A tyrosine on a surface loop sat at the heart of this site, with binder side chains gathered all around it. The target was a Rieske (2Fe-2S) protein from Bradymonadales, and the binder a 116-residue nanobody. None of the structures or effects below was measured in an experiment; all are model predictions.

Target sequence: MATREELLAQGFEEVCGLDEVGKVLPSRFKVGDRAVLLCMDGERVRAVDEICPHKSRSMAYGVIFDGKIICPHHQYAFDLETGRCDHRSAPVHVYEVVVEEERVWVRP

Starting nanobody: QLQLVESGGGLVQAGGSMRLSCAASGTTSNYVMGWHRQAPGKQRELVAKIFRGGTYYDDSVKGRFTISRDNTKNTVYLQMNSLKVEDTAVYYCAAVRLSSDGDFYWGQGTQVTVSS

Numbering runs sequentially along each chain, with no antibody scheme. The tyrosine was target Y61, surrounded by binder V32, H36, L46, K49, V96 and F104. On one side, the binder's CDR2 lay along target L25 to R28. On the other, CDR3 met target V63, P72, H73 and Q75. Every edit was made to the binder, and each step was compared with the baseline, the best design up to that point.

Step 1 was G54E+Y56D in CDR2, and predicted binding after it was stronger. Binder G54 had only grazed target L25, whereas E54 lay against target K23, V24 and L25 and hydrogen-bonded to their backbone. A carboxylate generally suits a loop that offers backbone NH groups. Binder D56 gave up the tyrosine's packing against target R28 but kept the hydrogen bond to its backbone and the contact with target S27. Binder D58 also gained a salt bridge to target R28, and binder D59 no longer sat near the like charge of target E20. The new backbone bonds were a plausible source of the gain, though the edits were not separated. Both went into the baseline.

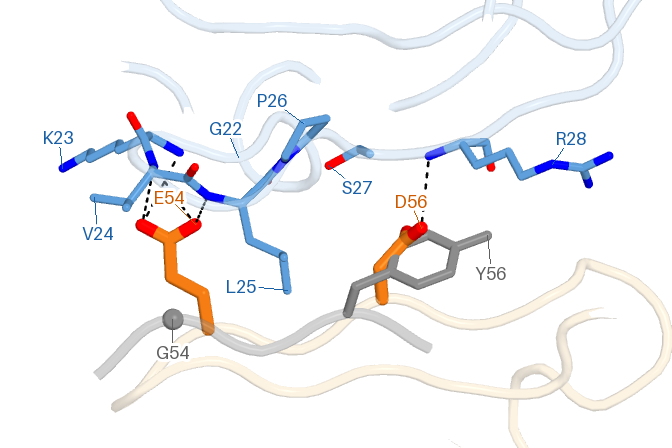
G54E+Y56D beside target G22 to R28, with old side chains in gray, new ones in orange and target residues in blue. Dashes in these pictures mark polar contacts in a single prediction; the text counts only contacts that most of the models share.

Step 2, G34M+G102S, sent predicted binding sharply downward. Binder G34 in CDR1 had been at the edge of target Y61, and binder G102 in CDR3 just reached target P72 and H73. The variant could not be placed reliably, so there were no new contacts to read. One or both glycines may have occupied spots with no room for a side chain.

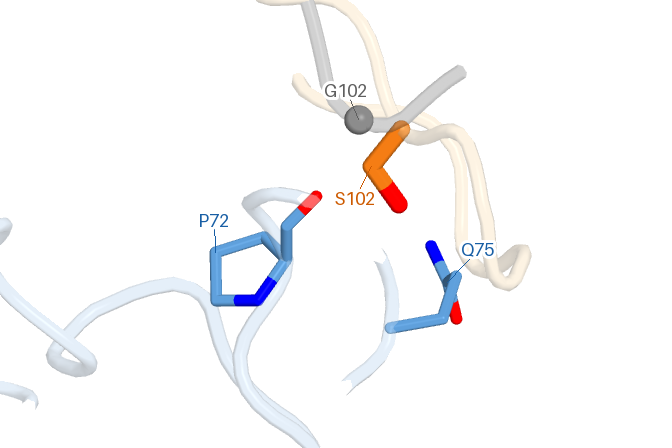
G102S near target P72 and Q75, with the variant laid onto the baseline pose.

Once D56W was introduced in step 3, the nanobody was predicted to bind about as tightly as before. The tryptophan rested against target S27 and R28 and preserved the hydrogen bond to the R28 backbone. Binder D58 lost its salt bridge to target R28, and binder K49 its packing against target A60. Added surface may have offset those losses, and the position apparently had room for a large ring. The baseline kept D56.

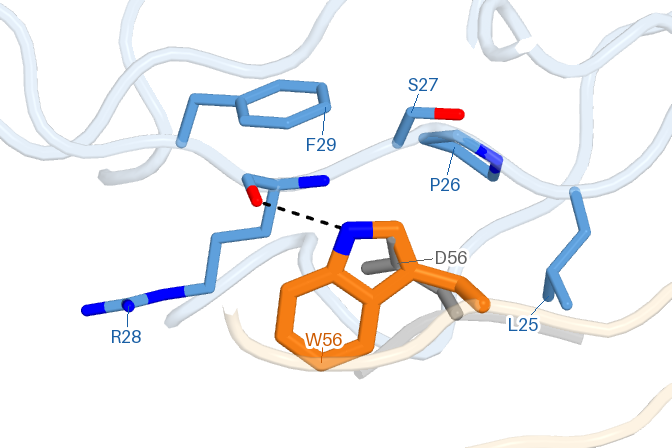
D56W alongside target L25, P26, S27, R28 and F29.

In step 4, modelled binding after D56R+V96I was much weaker. Binder R56 met target L25 and hydrogen-bonded to target S27, abandoning the bond to the target R28 backbone that tyrosine, aspartate and tryptophan had all made. In CDR3, I96 kept the valine's contact with target P72 but lost target Y61. The two losses seen in step 3 recurred, but had been tolerable there. That left the missing backbone bond and Y61 contact as the likelier causes, and either edit could have been responsible.

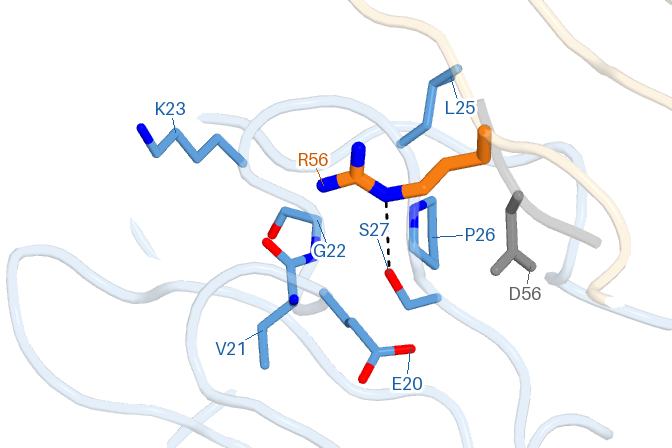
D56R with target E20 to K23 and L25 to S27.

Step 5 was G34A+G102D, and the predicted direction was steeply downward. The two binder glycines had made only marginal contact with target Y61, P72 and H73, yet replacing them again left no dependable model of the complex. Crowding, a buried charge or the loss of a backbone shape that favors glycine could each have done it.

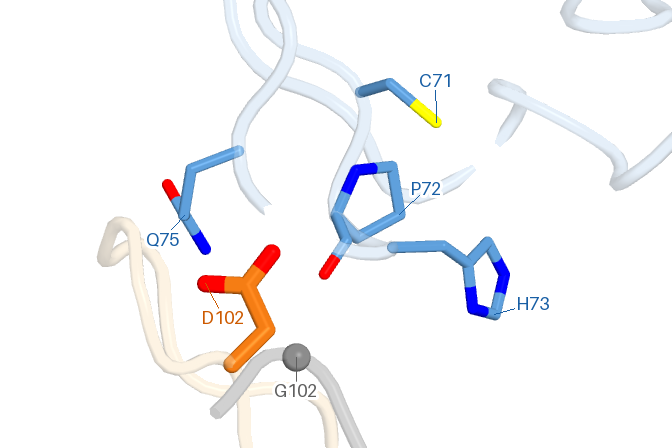
G102D near target C71, P72, H73 and Q75, overlaid on the baseline pose.

With A94W at the base of CDR3 in step 6, the nanobody became a weaker binder in the prediction. The alanine had hardly reached target Y61. The tryptophan did press against it, but the binding pose shifted. Binder H36 lost its hydrogen bond to that tyrosine, binder V32 lost contact with it, and binder E54 stopped packing against target K23. New contacts from binder V32 and V96 to target V63 evidently did not compensate. The extra bulk seemed to disturb a pocket that already fitted.

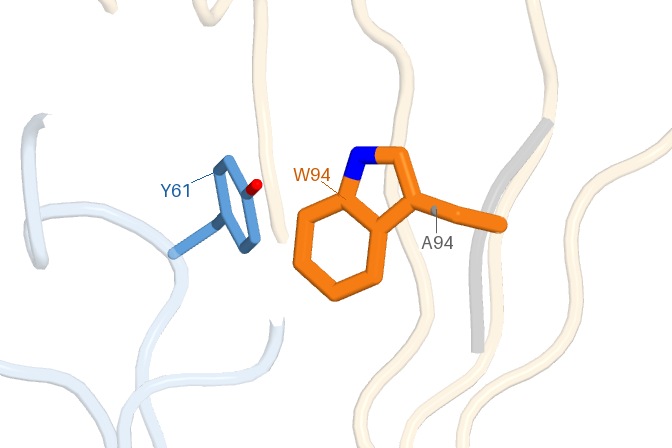
A94W and target Y61, with the old binder laid onto the new pose.

Step 7 was F51I in CDR2, after which computed binding was far weaker. The phenylalanine had covered target V24 and L25, and with isoleucine no trustworthy placement emerged. Because this edit came alone, the loss belonged to position 51. Hydrophobicity was apparently not enough, and the patch probably needed the reach and flat face of the ring.

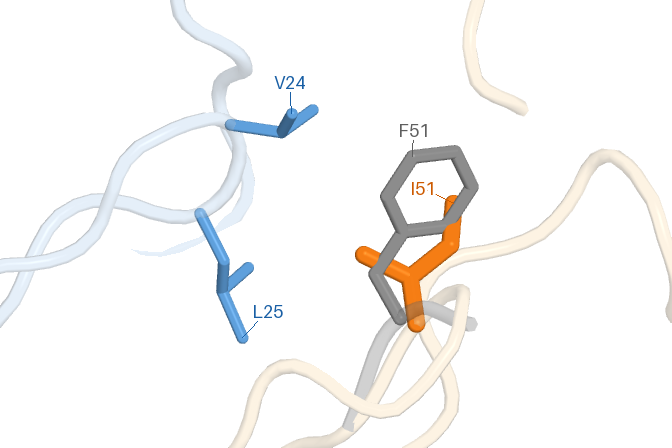
F51I beside target V24 and L25, superimposed on the baseline pose.

Step 8, M33V+L98F, moved predicted binding upward. Binder position 33 in CDR1 stayed at the fringe of target Y61, and F98 in CDR3 sat on target V63 as the leucine had. The new feature was a hydrogen bond from the backbone of binder G34 to target Y61. Valine may have adjusted the neighboring backbone, or the larger ring may have covered V63 better, but neither edit was tested alone. Both were carried forward.

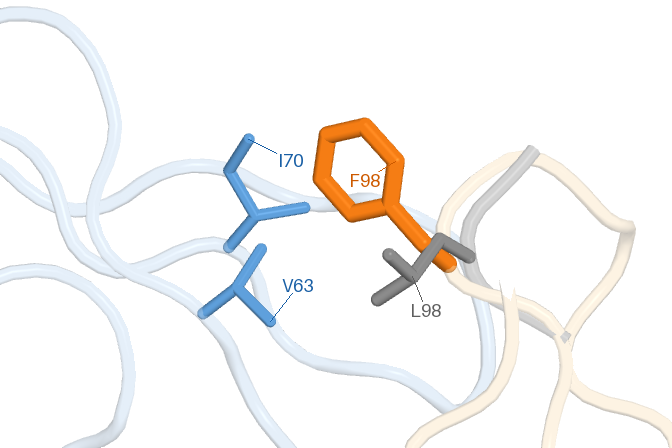
L98F with target V63 and I70.

Once E54A+R97P was introduced in step 9, the design was expected to be a weaker binder. Binder A54 still touched target V24 and L25, but lost the glutamate's backbone hydrogen bonds and its reach to target G22 and K23. Binder R97 had no steady contact, and proline only brushed target P72. Binder D56 switched its hydrogen bond from the target R28 backbone to S27, binder F104 lost target H73, and binder F98 picked up target I70. Losing the glutamate's bonds was a reasonable explanation, although proline could also have distorted CDR3.

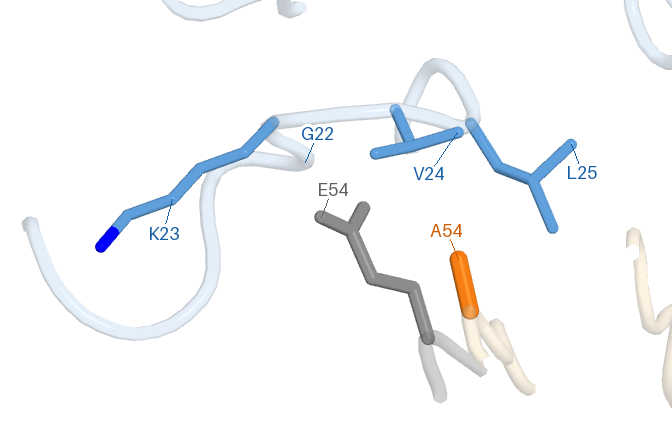
E54A against target G22, K23, V24 and L25.

In step 10, predicted binding after K49W+G102M was far weaker. In the baseline, binder K49 lay along target L25 and hydrogen-bonded to the backbone of target P26 and A60, while binder G102 made a backbone-to-backbone bond with target P72. The variant had no reliable bound arrangement. Tryptophan cannot mimic the way a lysine's amino group bridges carbonyls, but with the glycine also replaced, the cause stayed open.

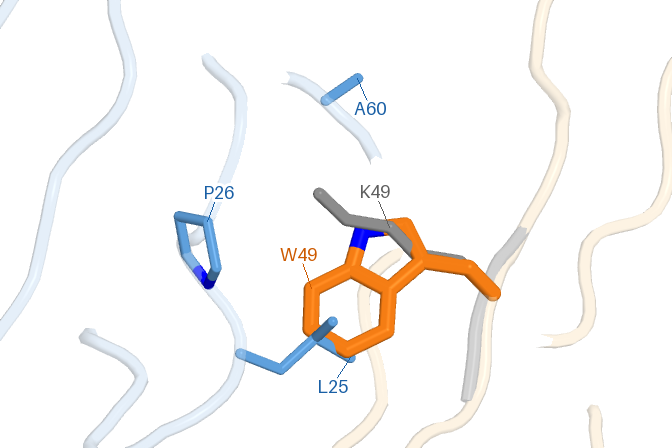
K49W near target L25, P26 and A60, laid onto the baseline pose.

Step 11 was E54G+D56Y, which undid step 1, and modelled binding went sharply downward. Binder G54 was left skimming target L25, without the hydrogen bonds to that loop. Binder Y56 kept the contact with target S27 and the bond to the R28 backbone, while binder D59 was again close to the like charge of target E20. This supported the value of E54 and D56 as a pair in the newer baseline too.

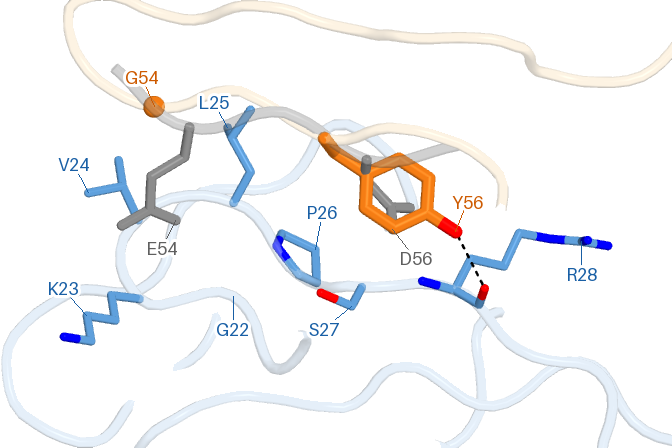
E54G+D56Y along target G22 to R28.

With E54A+D56Y in step 12, the nanobody became a much weaker predicted binder. Alanine again touched target V24 and L25 without hydrogen-bonding, and the tyrosine's packing against target S27 and R28 did not rescue it. Binder D59 again approached target E20, and the backbone of binder S100 lost its bond to target Q75. Steps 9, 11 and 12 all removed binder E54 and all lost ground, which pointed to the glutamate without isolating it.

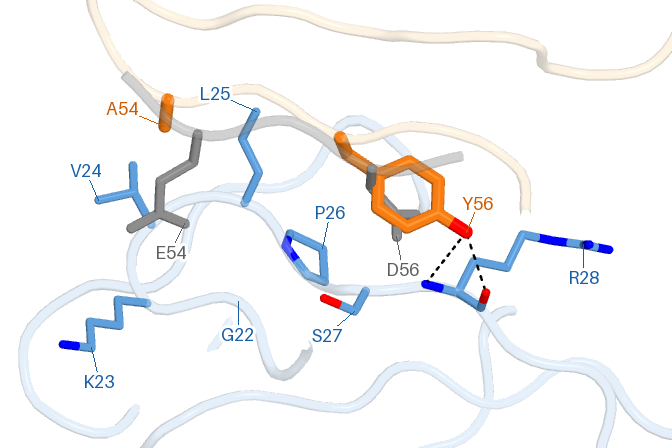
E54A+D56Y along target G22 to R28.

Step 13 was S99L in CDR3, and computed binding after it was stronger. The serine had been in glancing contact with target Q75, and the leucine was only marginally in touch with target I70 and Q75. The clearer change was next door, where binder F98 now lay against target F65 and I70 as well as V63. The benefit may therefore have been indirect, with leucine helping to seat that ring on the hydrophobic patch. S99L joined the baseline.

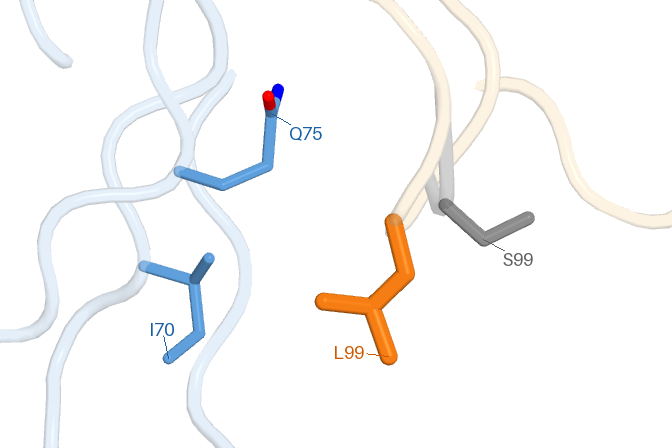
S99L beside target I70 and Q75.

For step 14, I50Y+L99N, the predicted direction was downward. Binder position 50 in CDR2 scarcely reached target L25 with either side chain. Binder N99 gained a hydrogen bond through its backbone to target Q75, and binder K49 gained packing against target A60. These contacts did not explain the decline, a reminder that an added hydrogen bond need not improve a design.

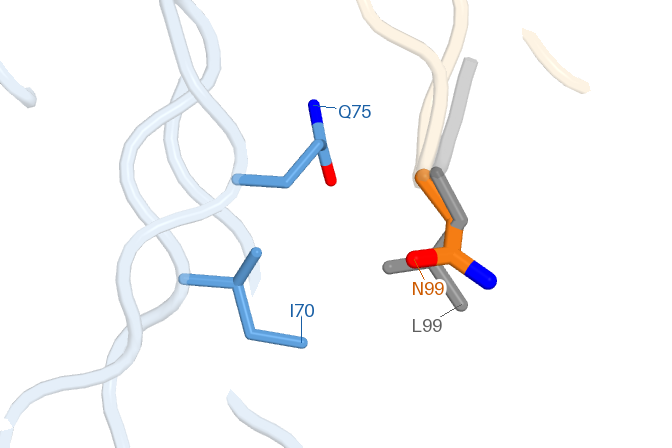
L99N beside target I70 and Q75.

Once K49T+Y57P was introduced in step 15, the design became a far weaker binder in the model. Binder T49 touched target Y61 but gave up the lysine's contact with target L25 and its bonds to the P26 and A60 backbone, presumably being too short. Binder F98 also lost target F65. Binder position 57 had no steady target contact before or after, though proline could have disrupted the local strand, so the loss could not be pinned on K49T alone.

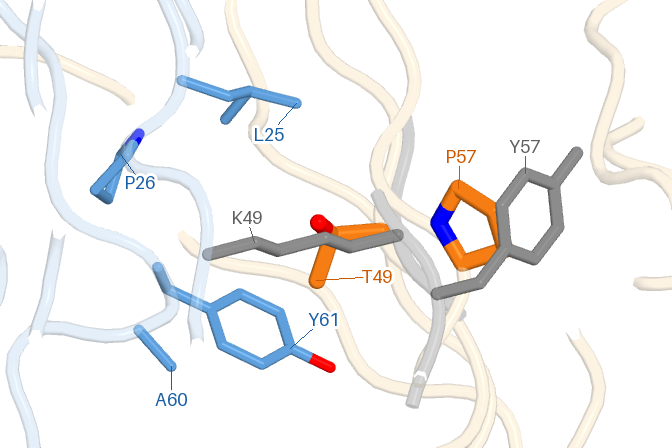
K49T+Y57P with target L25, P26, A60 and Y61.

In step 16, expected binding after G34A+D101G was much weaker. Binder A34 pressed against target Y61 in place of the glycine's backbone hydrogen bond, and binder V96 lost contact with that tyrosine. Binder position 101 stayed peripheral, although binder G102 gained a backbone bond to target P72. Even a methyl group may have crowded Y61, which would fit steps 2 and 5, but every edit at position 34 came with a partner.

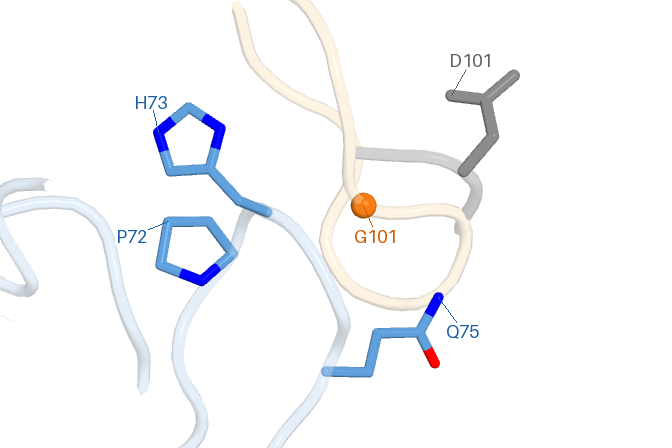
D101G near target P72, H73 and Q75.

Step 17, L99Y+D101T, left predicted binding essentially level. Binder Y99 made fuller contact with target I70 and Q75 than leucine had, while binder T101, like the aspartate, only skirted target H73 and Q75. This edge of CDR3 seemed to accept some variety, unless the two edits cancelled out. The baseline was unchanged.

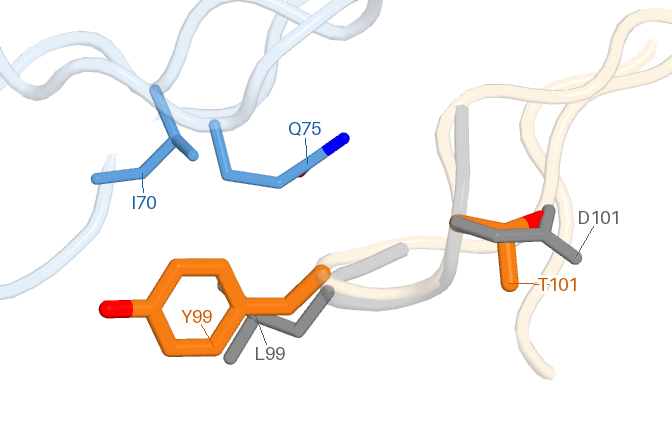
L99Y+D101T with target I70 and Q75.

With E54W+D101Y in step 18, the nanobody was predicted to become a much weaker binder. Tryptophan covered target K23, V24 and L25 but made none of the glutamate's hydrogen bonds, and binder Y101 found no steady contact. Binder D56 traded the target R28 backbone for a bond to S27, and binder D59 again sat near target E20. Covering this loop was apparently no substitute for bonding to it, though D101Y may have contributed.

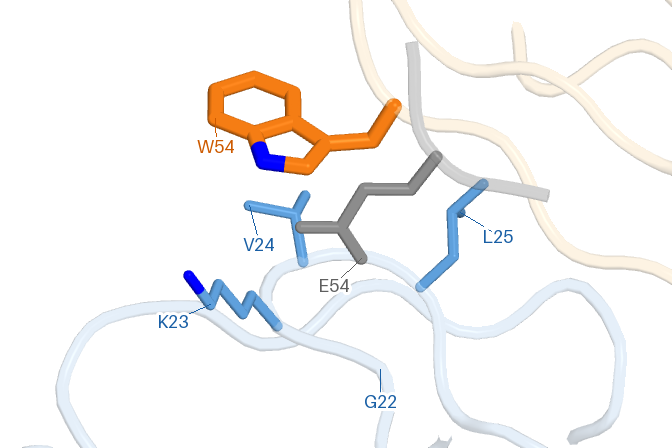
E54W against target G22, K23, V24 and L25.

Step 19 was T55Y in CDR2, and modelled binding after it was about the same. Both threonine and tyrosine made only slight contact with target L25, suggesting that the side chain pointed mostly away from the interface. The edit was not kept.

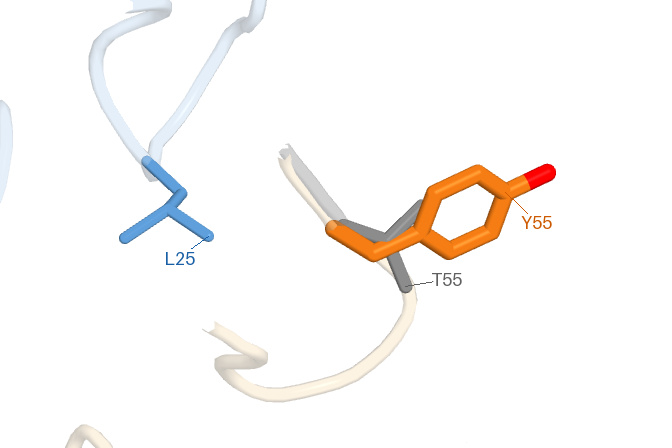
T55Y near target L25.

The best design overall was the baseline from step 13, carrying M33V+G54E+Y56D+L98F+S99L. Its predicted binding was far better than that of the starting nanobody, and its interface was modelled with confidence.

Final nanobody: QLQLVESGGGLVQAGGSMRLSCAASGTTSNYVVGWHRQAPGKQRELVAKIFRGETDYDDSVKGRFTISRDNTKNTVYLQMNSLKVEDTAVYYCAAVRFLSDGDFYWGQGTQVTVSS

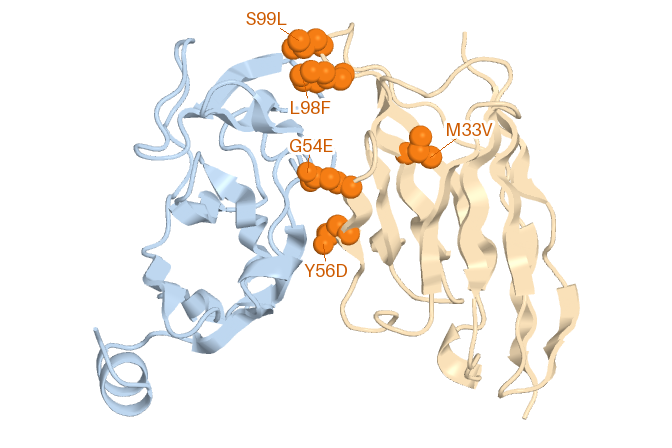
The whole final complex, with the target in pale blue, the binder in pale orange and side chains that differ from the start as orange spheres.

Taken together, the predictions favored a close-fitting pocket for target Y61, lined by binder V32, L46, V96 and F104, with hydrogen bonds from binder H36 and the G34 backbone. In CDR2 they favored side chains that bonded to the target's backbone: glutamate at 54 for target K23 to L25, lysine at 49 for target P26 and A60, and a residue at 56 that kept the bond to target R28, where aspartate and tryptophan did about equally well. Phenylalanines suited the hydrophobic patches, with binder F51 over target V24, L25 and V63, and binder F98 over target V63, F65 and I70, helped by leucine at 99.

The predictions disfavored bulk at binder position 94 and isoleucine in place of the ring at 51, each shown by a single edit. Less certainly, because those edits came in pairs, they also disfavored replacing binder G34, K49, E54 or G102. Extra contact alone was no reliable guide, and the favored designs kept their backbone hydrogen bonds while leaving target Y61 the room it already had.